Client: What are the target and the starting design, and how do they fit together?

Consultant: The target is a YokE-like PH domain-containing protein from Bacillota: MLNLEKVKEELNKRNFSYKNNIVPGHSTYKVKWILPAGPVIVIASERATSYLFGFDEKGIHVFPVEGNWNILDCCLIEWKNITKFEMKKGILLENTMNITTNEMKVSLKINKMVAGNPWVKENIKELEELNYYKK

The binder is a nanobody, which starts as: QVQLQESGGGLVQAGGSLRLSCAASGSTLSNYAMGWYRQAPGKEREFVAGIDNDGDTDYADSVKGRFTISRDNDTVYLQMNSLKPEDTAVYYCAAEIISNRRSLKPITYWGQGTQVTVSS

In silico complex, binder last:
């Protein structure tokens, strides 16, 4: 199961500083992550429908999550390469995050609340106050 | 398994008020978000109002200031004031959860609906 202690531990190993700036989410399709230096393909994309998204001054850090809750490395989408970022209000438990770069356009569901994980709602509130670190 | 039962629908004149209720049974809903959706003939079902397990609320722009959602444990209410003919629809109660057990996708349970008709 996904929990805050595992999230903190695994992301510290990846040099991502946790400061209430992680949200979980998922995709309704297999996302192809493409960066300016070339394509970056999510290794577990066929079974990874879940993600952790980290926000900081550099950009949006993408961590795919496999079906056994194994957190993988993927990529950093730098703010300087994002031409449009939009967090659309959705239904009760989800927002829709849209990210556009010159190389790709992706649409993802972002969890506003996860049962037994109050840190998710807490992080959403803090990120909204910081405008998701968007410059 | 969650079962939802709406009540309180009916016929009302424009400018009037109705109060909808939705009683939940089958499990404790303390971790669920609860809400109301509506569907008019020939239209898609649309979000009306929602309330999470902390009591934080949200409303569609078309009902903001006229409708009030509230929650008492496993029962959710929708107070509808200043009703307009455009509010005529079947109103559905919903309970939603992201359980983190199988996936991060929400599970939604629906009530059977209750008719609200606002005459001019």

Numbering is sequential along each chain, with no antibody scheme. All structures and outcomes here are computed, and none has been measured. The binder's CDR3 lies across target L93, N111, V114 and A115 and reaches L2, P24 and W69. Binder A33 and F47 rest on target L92, while CDR2 aspartates form salt bridges with target K89, K121 and K125. Each mutant is built on, and compared with, the best design so far, the incumbent.

Client: Binder N100, in CDR3, touches target L2 and V114 and hydrogen-bonds to the L2 backbone. Assume N to W at position 100 is introduced. Is binding predicted to drop?

Consultant: No, it's predicted to rise, and this mutant becomes the incumbent. W100 trades the hydrogen bond for one to target N111 and extends its packing to P24, W69, N117, W119 and V120. The indole probably fills a largely hydrophobic pocket that asparagine only borders.

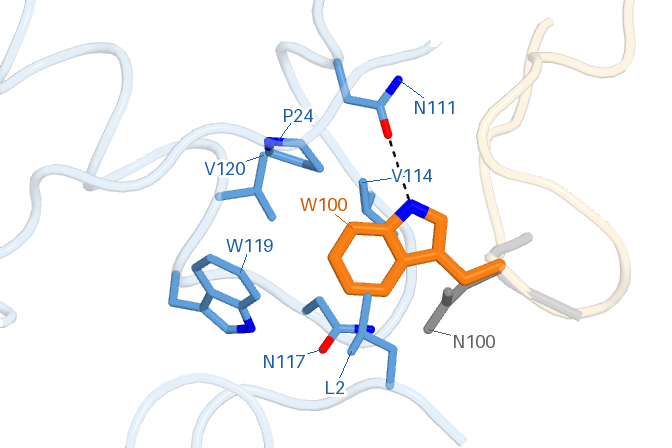
N to W at position 100 among target L2, P24, N111, V114 and W119, with the old side chain gray, the new one orange and target residues blue. The close-ups each come from a single predicted structure, whose polar contacts are dashed; the text follows the consensus of the predictions, so the two can differ.

Client: Next door, S99 grazes target V114 and A115. Is S to L at position 99 expected to be affinity-enhancing or affinity-reducing?

Consultant: Expected to be reducing. L99 only brushes A115, while binder W100 loses target N117 and W119, and binder L104 loses target S50. The substitution seems to shift the loop without adding useful packing.

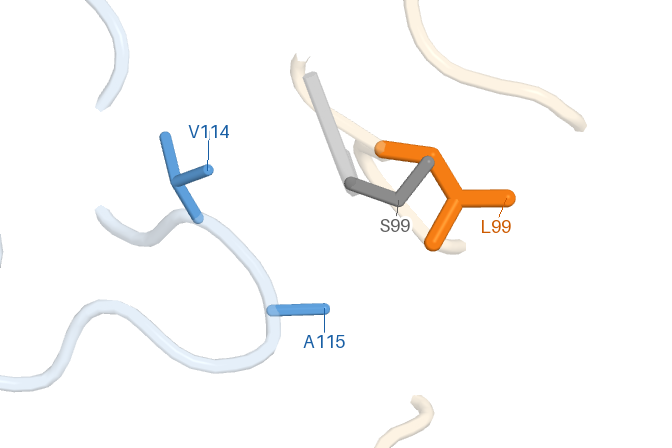
S to L at position 99, beside target V114 and A115.

Client: I98, also in CDR3, packs against target L93, N111 and V114 and makes a backbone hydrogen bond with A115. Does I to N at position 98 leave predicted binding intact?

Consultant: No, it impairs it. The backbone bond survives, but the side-chain packing disappears. This mostly nonpolar patch apparently prefers a hydrophobic partner to an amide.

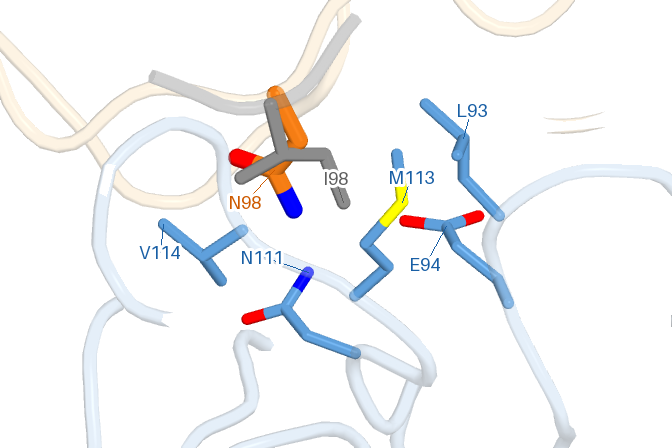
I to N at position 98, near target L93, N111 and V114.

Client: R101 in CDR3 has no consistent contact with the target. If you tried R to S at position 101, what outcome for binding would you anticipate?

Consultant: Essentially no predicted change, so the incumbent stays. Serine makes no lasting contact either, which suggests this side chain contributes little.

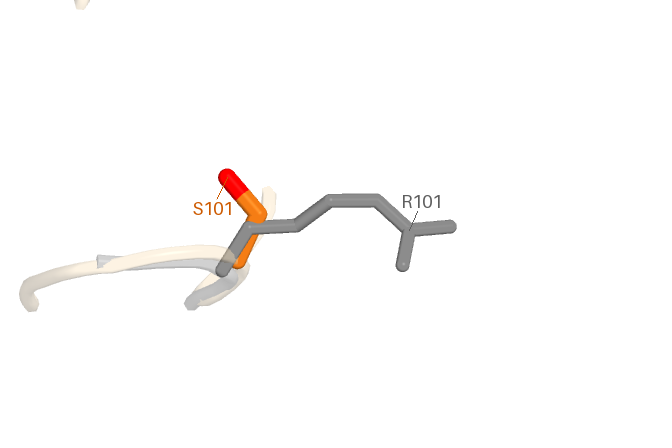
R to S at position 101, with no target residue close enough to draw.

Client: D58 in CDR2 forms salt bridges with target K89 and K112. In CDR3, E96 lies against target L92 and L93, and I97 against A115. Would D to N at position 58, E to D at position 96 and I to T at position 97 together disrupt predicted binding?

Consultant: Yes, severely. The mutant can't be placed reliably on the target, so there are no new contacts to read, and this result alone can't single out a substitution.

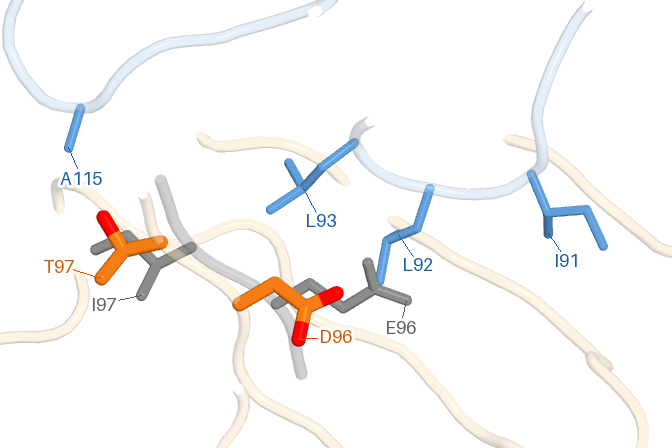
E to D at position 96 and I to T at position 97, near target I91, L92, L93 and A115.

Client: Assume D to N at position 58 is introduced alone, neutralizing that partner of target K89 and K112. Is binding predicted to drop?

Consultant: No, it's predicted to stay level, and the incumbent stands. N58 hydrogen-bonds to the backbone of target G90, and binder F47 picks up target I91. Those salt bridges look dispensable, so the triple mutant's loss probably involves position 96, 97 or both.

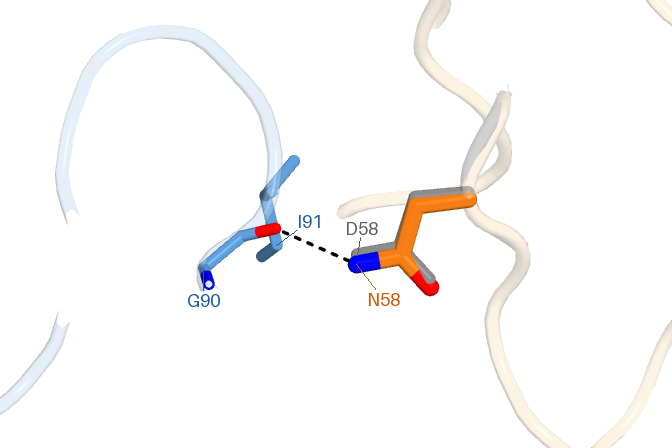
D to N at position 58 near target G90 and I91, with the old binder laid onto the new pose.

Client: Binder I51, in CDR2, just skims target L92. Is I to T at position 51 expected to enhance or reduce affinity?

Consultant: Expected to do neither, so it isn't kept. Threonine skims L92 too, and probably has little at stake in the interface.

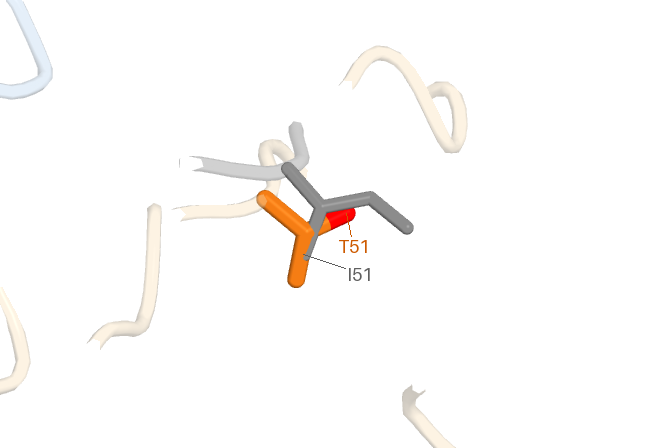
I to T at position 51, with no target residue near enough to show.

Client: In CDR3, I97 rests on target A115, S103 grazes W69, and L104 packs against G25, H26, S50 and W69, its backbone bonded to N111. With I to V at position 97, S to Y at position 103 and L to T at position 104, does predicted binding stay intact?

Consultant: No, it is impaired. Y103 gains packing with target S50, V65 and W69, but T104 lets go of S50 and W69, and V97 only brushes L93 and A115. The tyrosine may not repay what the smaller side chains lose, though the effects aren't separated.

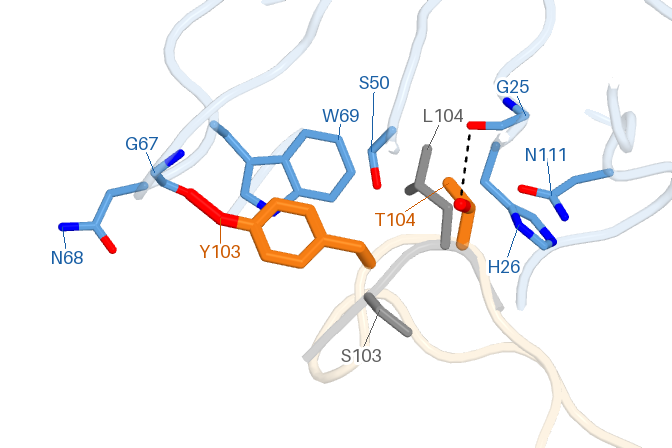
L to T at position 104 and S to Y at position 103, near target G25, H26, S50 and W69.

Client: G35 in CDR1 grazes target L92, I97 sits on A115, and S99 skims V114 and A115. If you tried G to S at position 35, I to R at position 97 and S to A at position 99, what would you anticipate?

Consultant: A predicted decline. A99 gains a backbone bond with target A115, but R97 leaves that residue and S35 has no stable contact. Binder F47, D58 and I98 lose packing with target L92, K89 and N111 respectively. Despite some new contacts, the pose seems to settle less well, with no clear culprit.

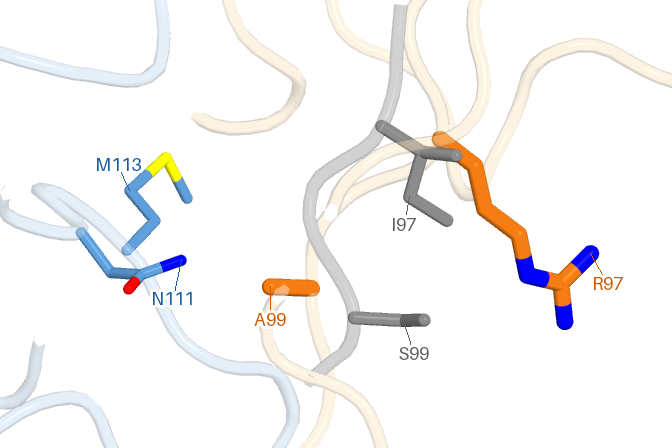
S to A at position 99 and I to R at position 97 near target N111 and M113, with the old binder laid onto the new pose.

Client: N53 in CDR2 brushes target M113, S103 brushes W69, and L104 lies against G25, H26, S50 and W69. Would N to W at position 53, S to T at position 103 and L to F at position 104 disrupt predicted binding?

Consultant: No, they enhance it, and all three enter the incumbent. W53 covers target L93, M113, V114 and A115. F104 keeps leucine's contacts and adds target L2, P24, Y51, L52 and V65, while T103 stays marginal. Burying hydrophobic surface under the aromatics is the likely reason, although the credit can't be divided.

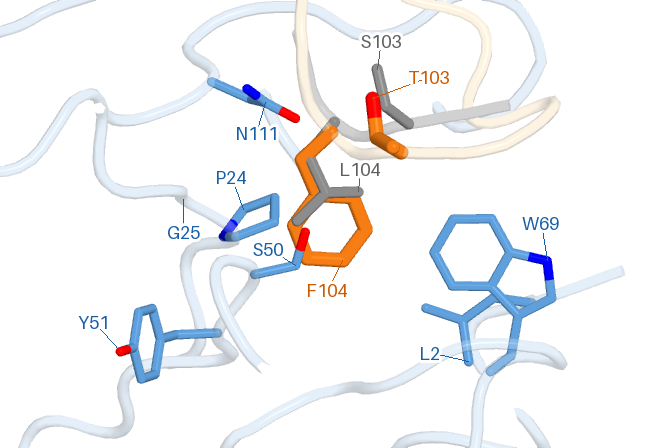
L to F at position 104 and S to T at position 103, among target L2, P24, S50, Y51 and W69.

Client: D58 now only grazes target K112. Assume D to E at position 58 is introduced. Is binding predicted to drop?

Consultant: No, it's predicted to stay level, and aspartate remains. The longer E58 lies against target K89 and forms a salt bridge with K112. Such pairs may gain little when water competes for the charges.

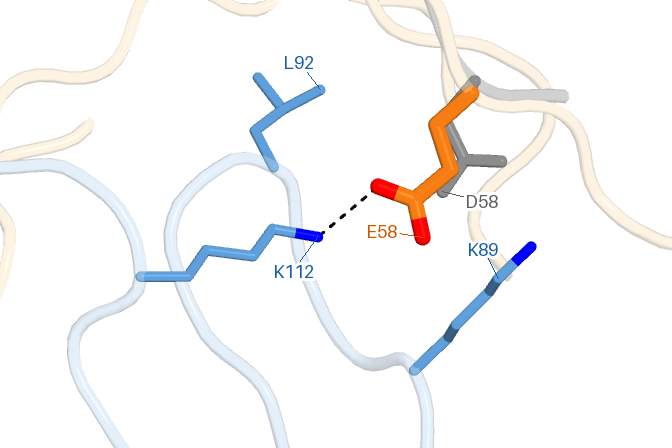
D to E at position 58, near target K89, L92 and K112.

Client: I98 packs against target L93, N111 and V114, F104 fills the pocket by Y51 and W69, and K105 leans on H26. Are I to Q at position 98, F to I at position 104 and K to H at position 105 jointly expected to enhance or reduce affinity?

Consultant: Expected to reduce it. Q98 hydrogen-bonds to the backbone of target M113 and A115, and H105 to H26. But Q98 loses L93 and N111, and I104 loses much of the pocket, including S50, Y51, L52 and V65. The new hydrogen bonds apparently can't replace that packing.

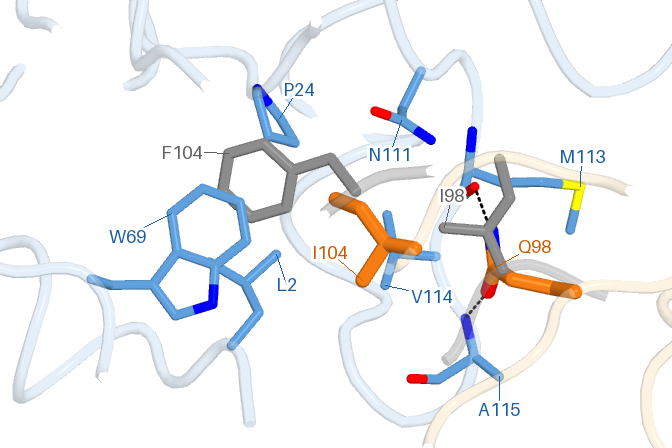
F to I at position 104 and I to Q at position 98, near target P24, W69, N111 and V114.

Client: D52 in CDR2 touches target M113 and pairs with K121, S99 skims V114 and A115, and W100 reaches W119 and its neighbours. Do D to S at position 52, S to P at position 99 and W to N at position 100 leave predicted binding intact?

Consultant: No, they impair it badly. N100 falls back to target L2 and V114, S52 lacks the salt bridge, and P99 only grazes A115. Undoing the earlier tryptophan gain probably matters, and the lost charge and rigid proline may add to it.

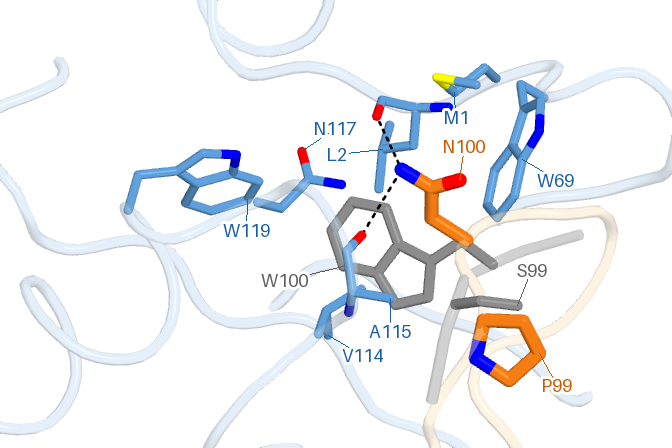
W to N at position 100 and S to P at position 99, near target L2, V114, A115 and W119.

Client: D58 grazes target K112, while in CDR3 K105 rests on H26 and P106 on E94. If you tried D to S at position 58, K to T at position 105 and P to T at position 106, what would you anticipate?

Consultant: A steep predicted decline. S58 brushes target L92, T105 keeps H26, and T106 adds I91 and a hydrogen bond to E94. Yet binder I97 loses its packing on target A115, and I98 its backbone bond there. Proline may brace the loop, but its role isn't isolated.

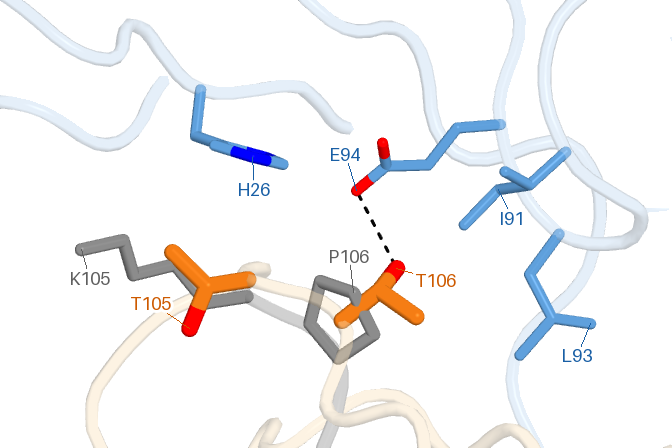
P to T at position 106 and K to T at position 105, near target H26, I91 and E94.

Client: F104 spans the target's pocket from L2 and P24 to V65 and W69, its backbone bonded to N111. Would F to K at position 104 disrupt predicted binding?

Consultant: Yes, it is disrupted. K104 retains only target S50 and W69, and hydrogen-bonds to the G67 backbone instead of N111. A flexible, charged side chain seems a poor substitute for a ring in this hydrophobic hollow.

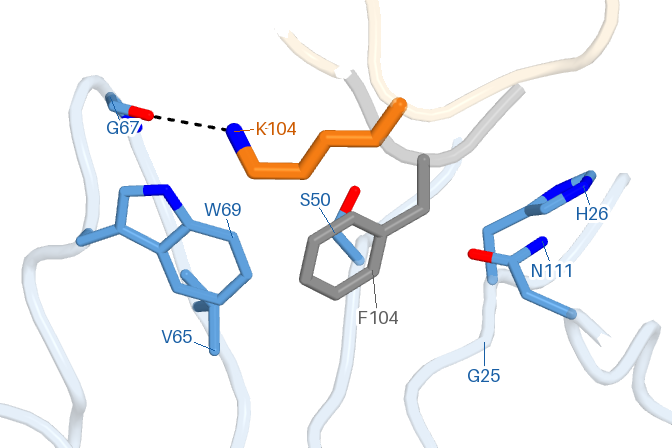
F to K at position 104, near target S50, V65, G67 and W69.

Client: Binder G50, in CDR2, makes only glancing contact with target L92. Assume G to D at position 50 is introduced. Is binding predicted to drop?

Consultant: No, it's predicted to rise, making this the incumbent. D50 packs against target L92 and forms a salt bridge with K89, while framework F47 and W110 gain target K89 and I91. Filling the space with a complementary charge probably outweighs binder E96 coming close to the like-charged target E94.

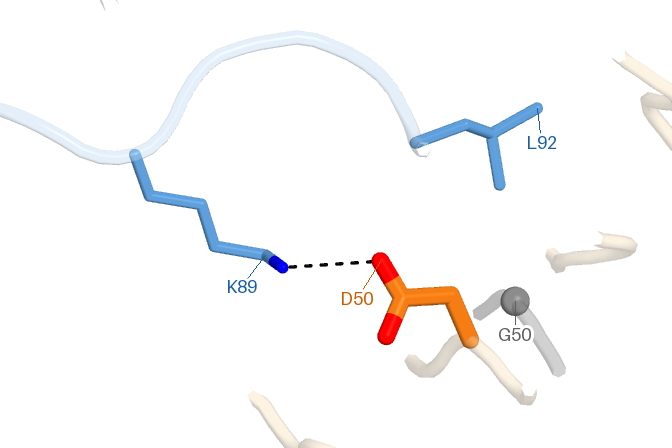
G to D at position 50, beside target K89 and L92.

Client: Which design is best overall?

Consultant: That one, predicted to bind far better than the start, with a confidently modelled interface. It carries G to D at position 50, N to W at position 53, N to W at position 100, S to T at position 103 and L to F at position 104.

Its sequence is: QVQLQESGGGLVQAGGSLRLSCAASGSTLSNYAMGWYRQAPGKEREFVADIDWDGDTDYADSVKGRFTISRDNDTVYLQMNSLKPEDTAVYYCAAEIISWRRTFKPITYWGQGTQVTVSS

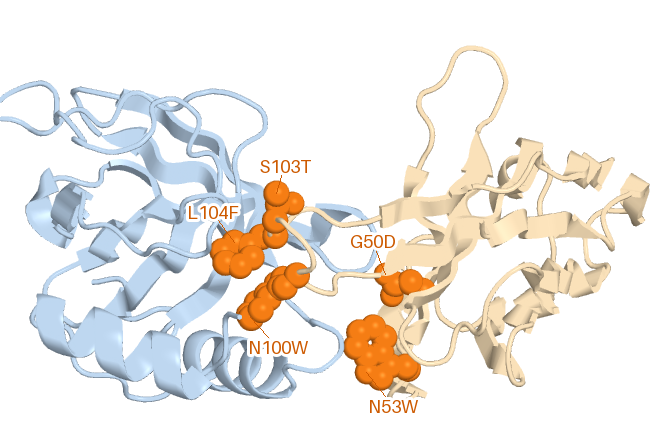
The whole final complex, with the target pale blue, the binder pale orange and side chains that differ from the start as orange spheres.

Client: So what does this target want from a binder?

Consultant: The predictions favor hydrophobic packing flanked by acidic residues. Tryptophan at binder position 100 fills the pocket by target V114 and W119, and phenylalanine at 104 the one by Y51 and W69. Isoleucine at 98 suits target L93 and V114, with its backbone bonded to A115. Tryptophan at 53 covers the same patch, though its benefit isn't isolated. Aspartate at 50 meets target K89, and those at 52, 54 and 56 meet K121.

Binder positions 51, 58 and 101 tolerate the single substitutions tried, without gain. The predictions argue against asparagine at 98 or 100, leucine at 99 and lysine at 104. On evidence from combined substitutions only, they also favor keeping E96, I97 and P106. Above all, they disfavor trading hydrophobic packing in CDR3 for extra hydrogen bonds.